Biochemist: How does a binder grip a mostly helical surface where greasy side chains lie among lysines and acids, whose charges are costly to bury without partners? The target is a YCII-related domain-containing protein from a Flavobacteriales bacterium, and the binder is a nanobody, numbered sequentially along its chain.

Target: MNEYILLIRAKGDPMAKLPKDKQRSHIEKTGAFIKSMHEEGVMTDAQPLKPQGAIVSKAEDKMVHIAIDTDREVIAGYYIIHAKTLDDAIKVAKSDPRFEEGNWKIEVRPVMQVEGINQ

Starting binder: DVQLQASGGGSVQAGGSLRLSCVASQNTSGMFMMGWYRQVPGSQRERVALILRDGTLYAGSVEGRFTISRDNAKNSIYLQMNNLKPEDSAVYYCRAGGFSSYWGQGTQVTVSS

Folding the sequences together gives this model.
Amino acid sequence: MNEYILLIRAKGDPMAKLPKDKQRSHIEKTGAFIKSMHEEGVMTDAQPLKPQGAIVSKAEDKMVHIAIDTDREVIAGYYIIHAKTLDDAIKVAKSDPRFEEGNWKIEVRPVMQVEGINQ
Amino acid sequence: DVQLQASGGGSVQAGGSLRLSCVASQNTSGMFMMGWYRQVPGSQRERVALILRDGTLYAGSVEGRFTISRDNAKNSIYLQMNNLKPEDSAVYYCRAGGFSSYWGQGTQVTVSS
């Protein structure tokens, strides 16, 4: 089994313009999916993220930061999953009920094993 | 509340085939996954095959030999087991996962040398 991070991407809040009952249903469906996959041992972590944050970098030999531009696509959450192959990880991502409503993307990335960092 | 009924177990010689069935008492279109599991006495239950809304996952020990499938009109999932080996002998259980998790009763599969 290999480890993958699934990065949930969105511009703004894809659910904001929907009726409140659809917003609640979305939370309930995605929560139940996460619970199901966790009980299977497929998913080991899942967190929603606030859109506010910062990007830290180095410019002209100084450490700097800027606010995340919430008018662009941001990472709205993530899952950590375990699968045999990238194709299997993609199947898990495609099965997410979040795609029933809203304009979401999920970026599927294998976790690299590096001695001295995570080994 | 969903009830699951597994059937199709039996005895077969090595190299043979069996097809397991699992029938749900209600529509399963809302389930995020359905699957087959097996247990040998004294061991933990292991996942054999899982059907997701968009794809299937298999244990390495059965890949290429077993096929999980779904018939929504019959509220059923199936496990086609080909080229059976003595190591495949176990009680097989089906499971459905949605807002709640449900387990079927087991069906015995016995593969003789």

Structural biologist: All the structures and outcomes here are computed, not measured. Each round is compared with the reference, the best design up to that point.

Biochemist: Suppose we change threonine 56 to isoleucine, in CDR2. Does the nanobody become a poorer binder?

Structural biologist: No, it's predicted to be about as good as before, so the reference stays. Either residue hydrogen-bonds to the target's Lys91 through its backbone, which needs no particular side chain.

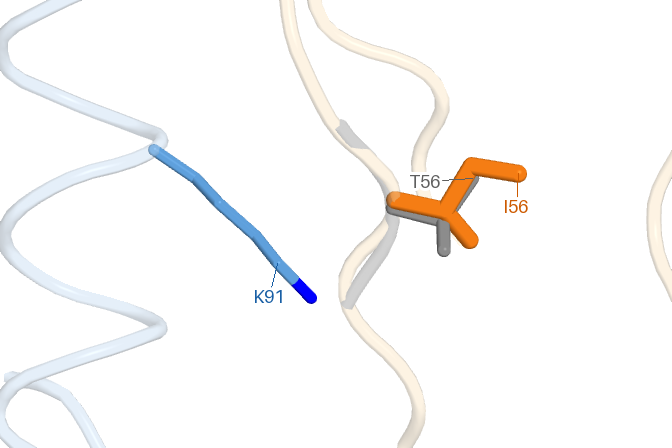
Threonine 56 to isoleucine beside the target's Lys91, with the old side chain gray, the new one orange and target residues blue. Only one of the repeated predictions is pictured each time, with dashes for its possible hydrogen bonds; the text counts only contacts that most of the models share.

Biochemist: Assume we introduce leucine 57 to phenylalanine, next door. Is binding predicted to drop?

Structural biologist: Yes, steeply, and we keep the leucine. It rests against the target's Asp88, whereas the variant has no reliable docked arrangement. A rigid ring may not fit where a branched chain does.

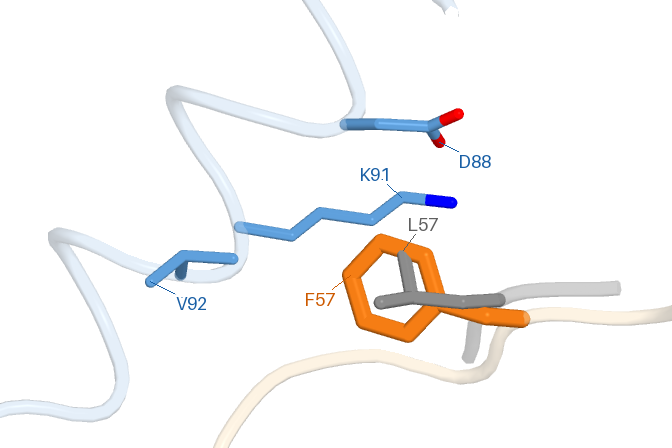
Leucine 57 to phenylalanine, with the target's Asp88, Lys91 and Val92.

Biochemist: Evaluate these together: phenylalanine 32 to histidine in CDR1, leucine 52 to phenylalanine and aspartate 54 to leucine in CDR2, and glycine 98 to alanine in CDR3.

Structural biologist: Predicted affinity decreases sharply, so none is kept. In the reference, the binder's Phe32 covers the target's Lys29, Ala32, Phe33 and Pro97, and its Leu52 meets Met37 and Val92. Its Asp54 lies against the target's Lys94 and makes a backbone hydrogen bond to Ser95, while its Gly98 only grazes the surface. The variant can't be placed with confidence, and no single change can be blamed.

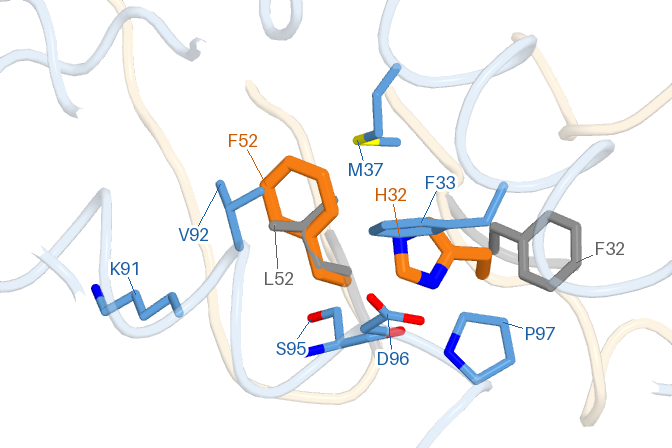
Phenylalanine 32 to histidine and leucine 52 to phenylalanine, laid onto the earlier pose near the target's Phe33, Met37, Val92 and Pro97.

Biochemist: Does threonine 56 to glutamate disrupt association?

Structural biologist: No, modelled association is promoted, and this becomes the reference. The backbone bond to the target's Lys91 persists. An acid near a lysine could be favorable, but no salt bridge appears, so the contacts leave the gain unexplained.

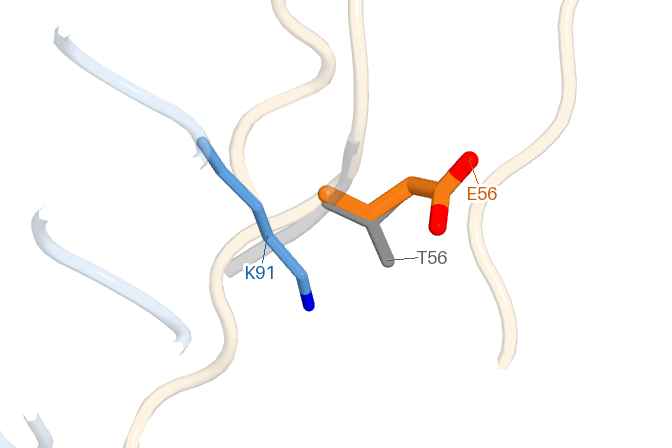
Threonine 56 to glutamate beside the target's Lys91.

Biochemist: Is the binder worse than the reference after arginine 53 to lysine, in CDR2?

Structural biologist: No, it's expected to bind about the same, and arginine stays. Lysine still leans on the target's Ser95 but loses the salt bridge to Glu100, and the binder's Leu52 slips off Ser95. Those contacts seem dispensable in this setting.

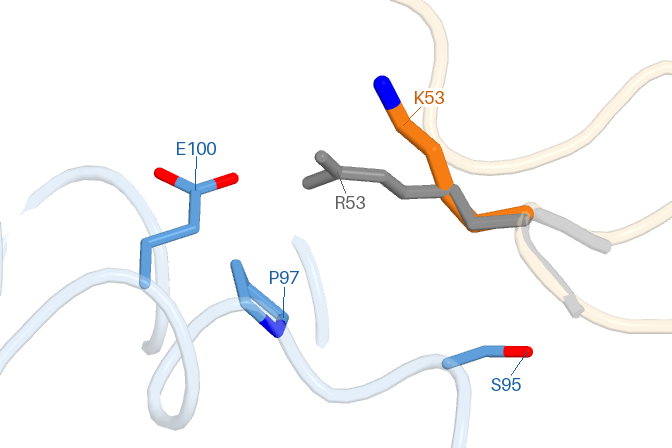
Arginine 53 to lysine, with the target's Ser95, Pro97 and Glu100.

Biochemist: Suppose we make leucine 52 to proline. Is that a poorer binder?

Structural biologist: Yes, a far poorer one in the prediction, with no dependable pose, so it's discarded. The binder's Leu52 nestles among the target's Met37, Lys91, Val92 and Ser95. Proline has less reach and restricts the backbone, so it could both uncover that partly greasy patch and distort CDR2.

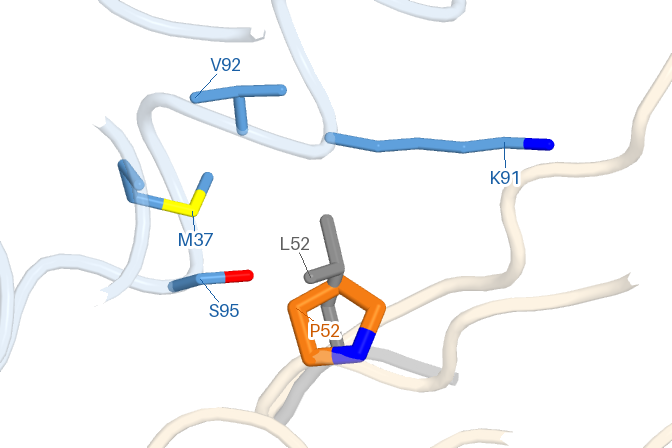
Leucine 52 to proline, with the target's Met37, Lys91, Val92 and Ser95.

Biochemist: Assume leucine 50 to isoleucine and leucine 57 to tyrosine, both in CDR2. Does predicted binding drop?

Structural biologist: Yes, a long way, and the reference stands. Its Leu50 just brushes the target's Glu40, while its Leu57 sits against Asp88 and Lys91. The variant's placement is uncertain. Given the phenylalanine result, I suspect the ring at 57, but the pair doesn't isolate it.

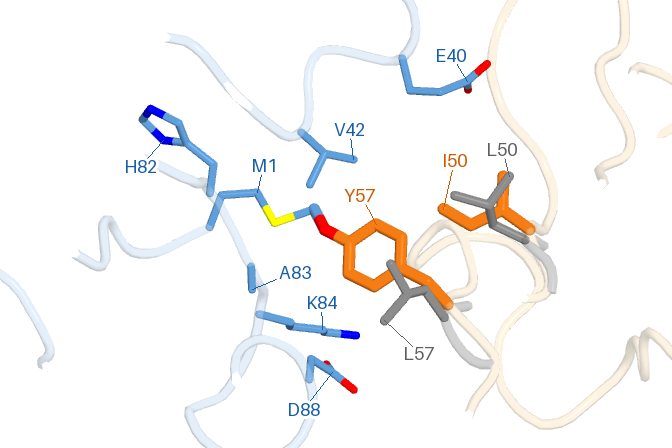
Leucine 57 to tyrosine and leucine 50 to isoleucine, with target residues including Glu40, Lys84 and Asp88.

Biochemist: Evaluate phenylalanine 32 to asparagine with methionine 33 to alanine, in CDR1.

Structural biologist: Computed affinity increases, and both enter the reference. The binder's Asn32 keeps the target's Phe33 but gives up Lys29, Ala32 and Pro97. Its Ala33 only skims the target's Met37 and Glu40, where methionine packed. Its Leu52 also leaves the target's Ser95, and its Phe99 leaves Glu28 and Lys29. Lost contacts don't explain a gain; perhaps smaller residues let the loop settle more comfortably, though neither can be credited alone.

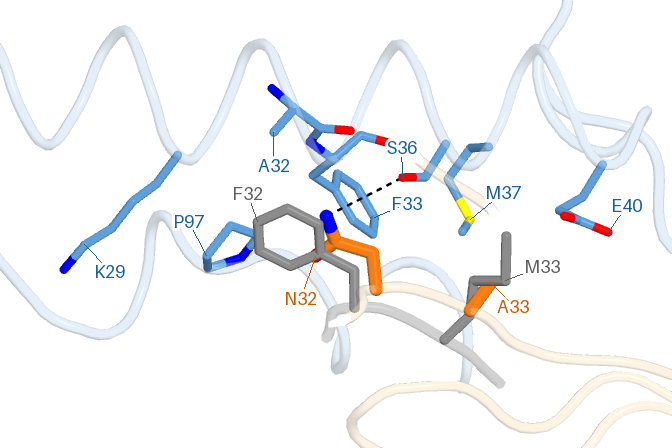
Phenylalanine 32 to asparagine and methionine 33 to alanine, with target residues including Phe33, Ser36, Met37 and Glu40.

Biochemist: Does alanine 33 to glycine disrupt association?

Structural biologist: Yes, severely in the model, so alanine stays. Glycine still skims the target's Met37 and Glu40, and now Ser36, so the contacts hardly account for it. Removing the methyl may loosen the backbone or leave a cavity.

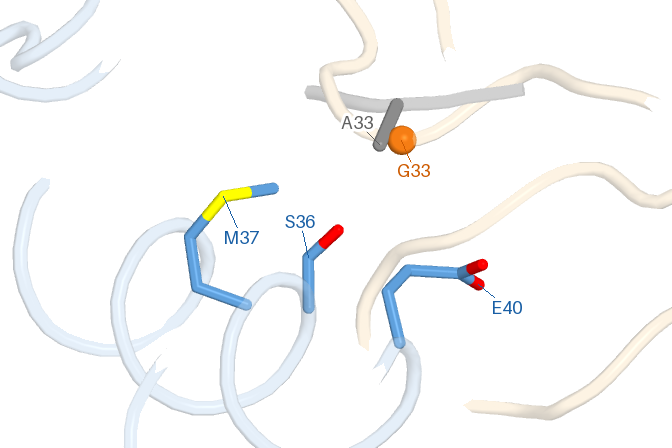
Alanine 33 to glycine, with the target's Ser36, Met37 and Glu40.

Biochemist: Take aspartate 54 to glutamine, leucine 57 to asparagine and alanine 59 to glutamine in CDR2, plus alanine 96 to arginine in CDR3. Is that worse than the reference?

Structural biologist: Yes, it's predicted to bind far worse, with no trustworthy pose, and all are dropped. The binder loses an acid beside the target's Lys94 and a leucine against Asp88 and Lys91. Its Ala59 hardly reaches the target's Lys84, and its Ala96 has no consistent contact, but enlarging them could disturb the loops. The causes can't be separated.

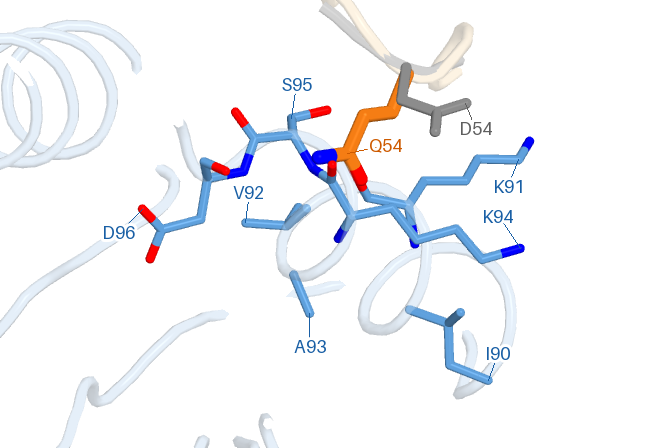
Aspartate 54 to glutamine, laid onto the earlier pose near the target's Lys91, Lys94 and Ser95.

Biochemist: Suppose we have arginine 53 to valine. Is the binder poorer?

Structural biologist: Yes, it's predicted to be poorer, so arginine remains. Valine still touches the target's Ser95, but forfeits the hydrogen bond to its backbone, the packing on Pro97 and the bridge to Glu100. A new backbone bond from the binder's Phe99 to the target's Lys35 doesn't compensate. Since lysine was tolerated without the bridge, length or positive charge may matter more than that particular pairing.

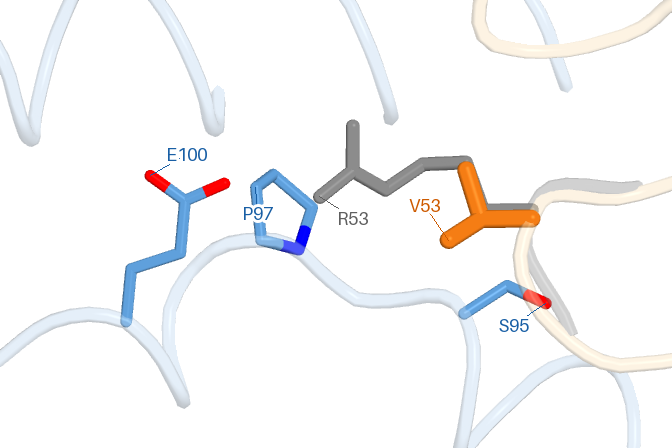
Arginine 53 to valine, with the target's Ser95, Pro97 and Glu100.

Biochemist: Assume glutamate 56 to isoleucine. Is binding predicted to drop?

Structural biologist: No, it's predicted to rise, making this the reference. The backbone bond to the target's Lys91 is unchanged and offers no explanation. Isoleucine only matched threonine earlier, before CDR1 changed, so its value may depend on the rest of the binder.

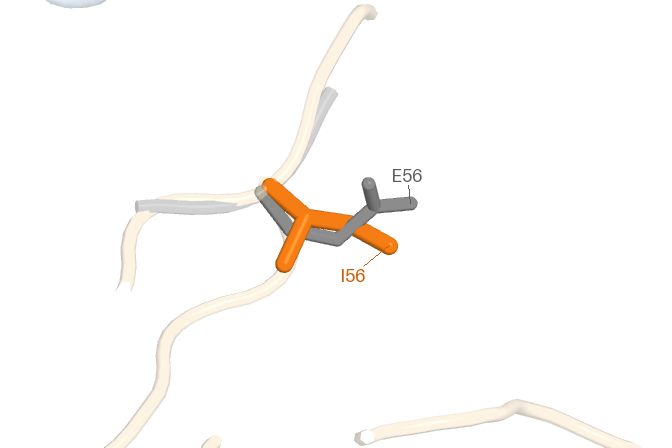
Glutamate 56 to isoleucine, with no target residue near enough to be drawn.

Biochemist: Evaluate leucine 50 to isoleucine, isoleucine 56 to asparagine, glycine 98 to alanine and phenylalanine 99 to leucine together.

Structural biologist: Predicted affinity decreases greatly, and we keep none. The binder's position 50 still meets the target's Glu40, and backbone bonds from 56, 98 and 99 still reach the target's Lys91, Ser36 and Lys35. The binder's Tyr37 and Arg95 even gain contacts with the target's Glu40 and Glu39, respectively. Its Leu99 holds the target's Ala32 but loses Glu28, which is little to explain such a fall, and the culprit stays unknown.

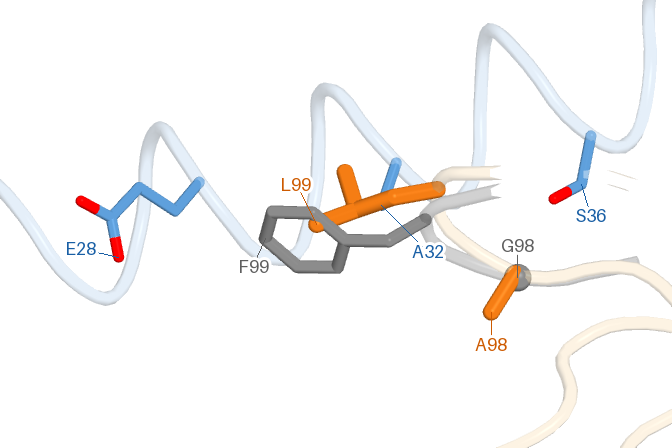
Phenylalanine 99 to leucine and glycine 98 to alanine, with the target's Glu28, Ala32 and Ser36.

Biochemist: Does tyrosine 58 to arginine, in CDR2, disrupt association?

Structural biologist: Yes, modelled association weakens, so tyrosine stays. The backbone bond to the target's Lys84 survives, but the binder's Leu57 loses its contact with Lys91. The ring may help hold this stretch in shape.

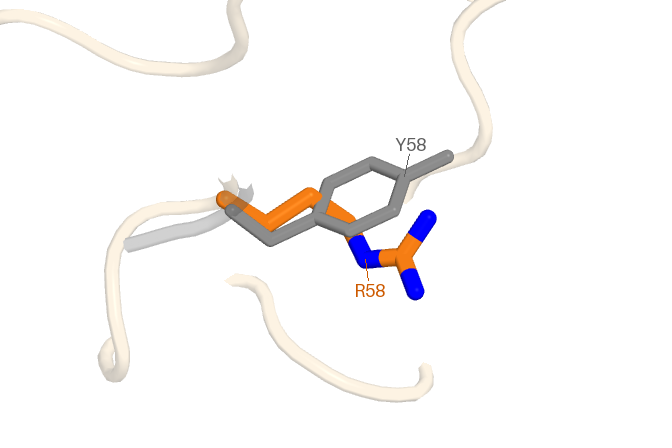
Tyrosine 58 to arginine, with no target residue within drawing range.

Biochemist: Combine arginine 53 to lysine with three CDR3 changes: glycine 97 to threonine, phenylalanine 99 to tryptophan and serine 100 to aspartate. Is that worse than the reference?

Structural biologist: No, it's expected to bind better, and the whole set joins the reference. Where glycine grazed the target's Ser36, Thr97 packs against Ser36 and Glu40 and hydrogen-bonds to that acid. The binder's Trp99 leaves the target's Glu28 but spreads over Gly31, Ala32 and Lys35, where small helix residues leave room for a broad ring. Its Lys53 keeps the target's Ser95 packing and Glu100 bridge, shedding the Ser95 hydrogen bonds and Pro97 contact.

The binder's Asp100 has no lasting contact, its Gly98 loses the bond to the target's Ser36, and its Arg95 trades packing on Glu40 for a bond to Glu39's backbone. Threonine and tryptophan are plausible contributors, but neither is isolated.

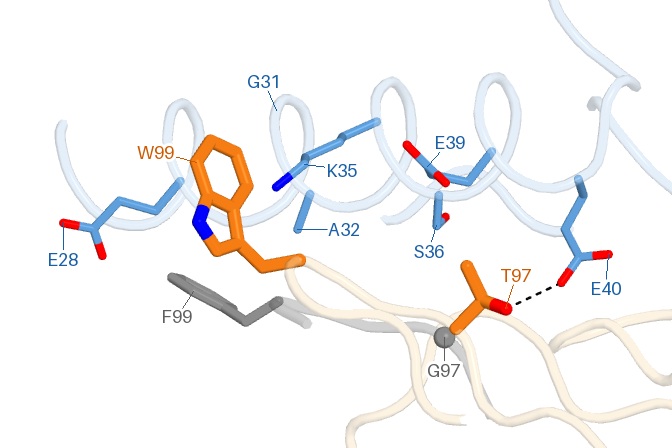
Phenylalanine 99 to tryptophan and glycine 97 to threonine, with target residues including Gly31, Ala32, Lys35, Ser36 and Glu40.

Biochemist: Suppose we change tyrosine 58 to glutamate. Does that give a poorer binder?

Structural biologist: Yes, far poorer by prediction, so the reference holds. The backbone bond to the target's Lys84 goes, as does the binder's Glu63 salt bridge to it. The binder's Lys53 also loses its packing on the target's Ser95, though its Gly98 regains the bond to Ser36. With both charges faring badly at 58, I infer a structural role for tyrosine.

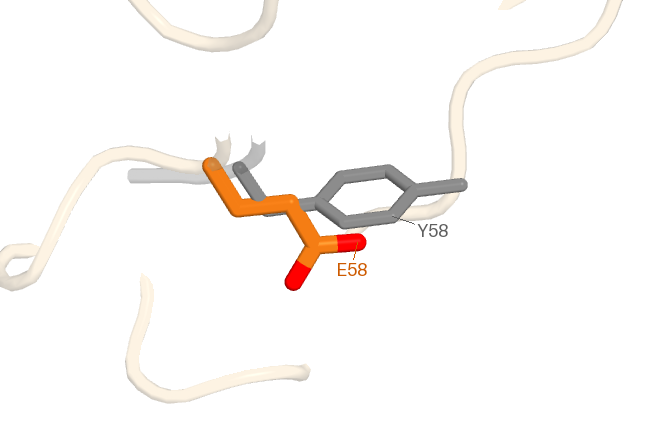
Tyrosine 58 to glutamate, with no target residue close enough to appear.

Biochemist: Which design comes out best overall?

Structural biologist: The one carrying Asn32, Ala33, Lys53, Ile56, Thr97, Trp99 and Asp100. It's predicted to bind far better than the start, with a confidently modelled interface.

Final binder: DVQLQASGGGSVQAGGSLRLSCVASQNTSGMNAMGWYRQVPGSQRERVALILKDGILYAGSVEGRFTISRDNAKNSIYLQMNNLKPEDSAVYYCRATGWDSYWGQGTQVTVSS

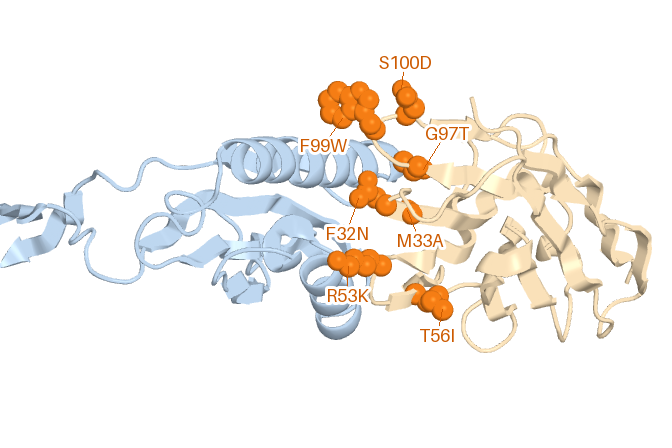
The whole final complex, with the target pale blue, the binder pale orange and side chains that differ from the start as orange spheres.

Biochemist: So what does this target want from a binder?

Structural biologist: The predictions favor polar partners around the target's Glu39 and Glu40, supplied by the binder's Arg95, Tyr37, Arg47 and Thr97, though those weren't varied individually. Along that same helix, the favored design has a broad aromatic at binder position 99, alanine at 33, and asparagine at 32 hydrogen-bonding to the target's Ser36.

In CDR2, they favor leucine at 52 against the target's Met37 and Val92, leucine at 57 against Asp88 and Lys91, and a long basic residue at 53 near Glu100. The binder's Asp54, Ile56 and Tyr58 supply backbone bonds to the target's Ser95, Lys91 and Lys84, with its Glu63 also pairing with Lys84.

They argue against glycine at binder position 33, proline at 52, valine at 53, a ring at 57 and a charged replacement at 58. They also caution against equating more contact with a better fit, since trimming CDR1 improves predicted binding.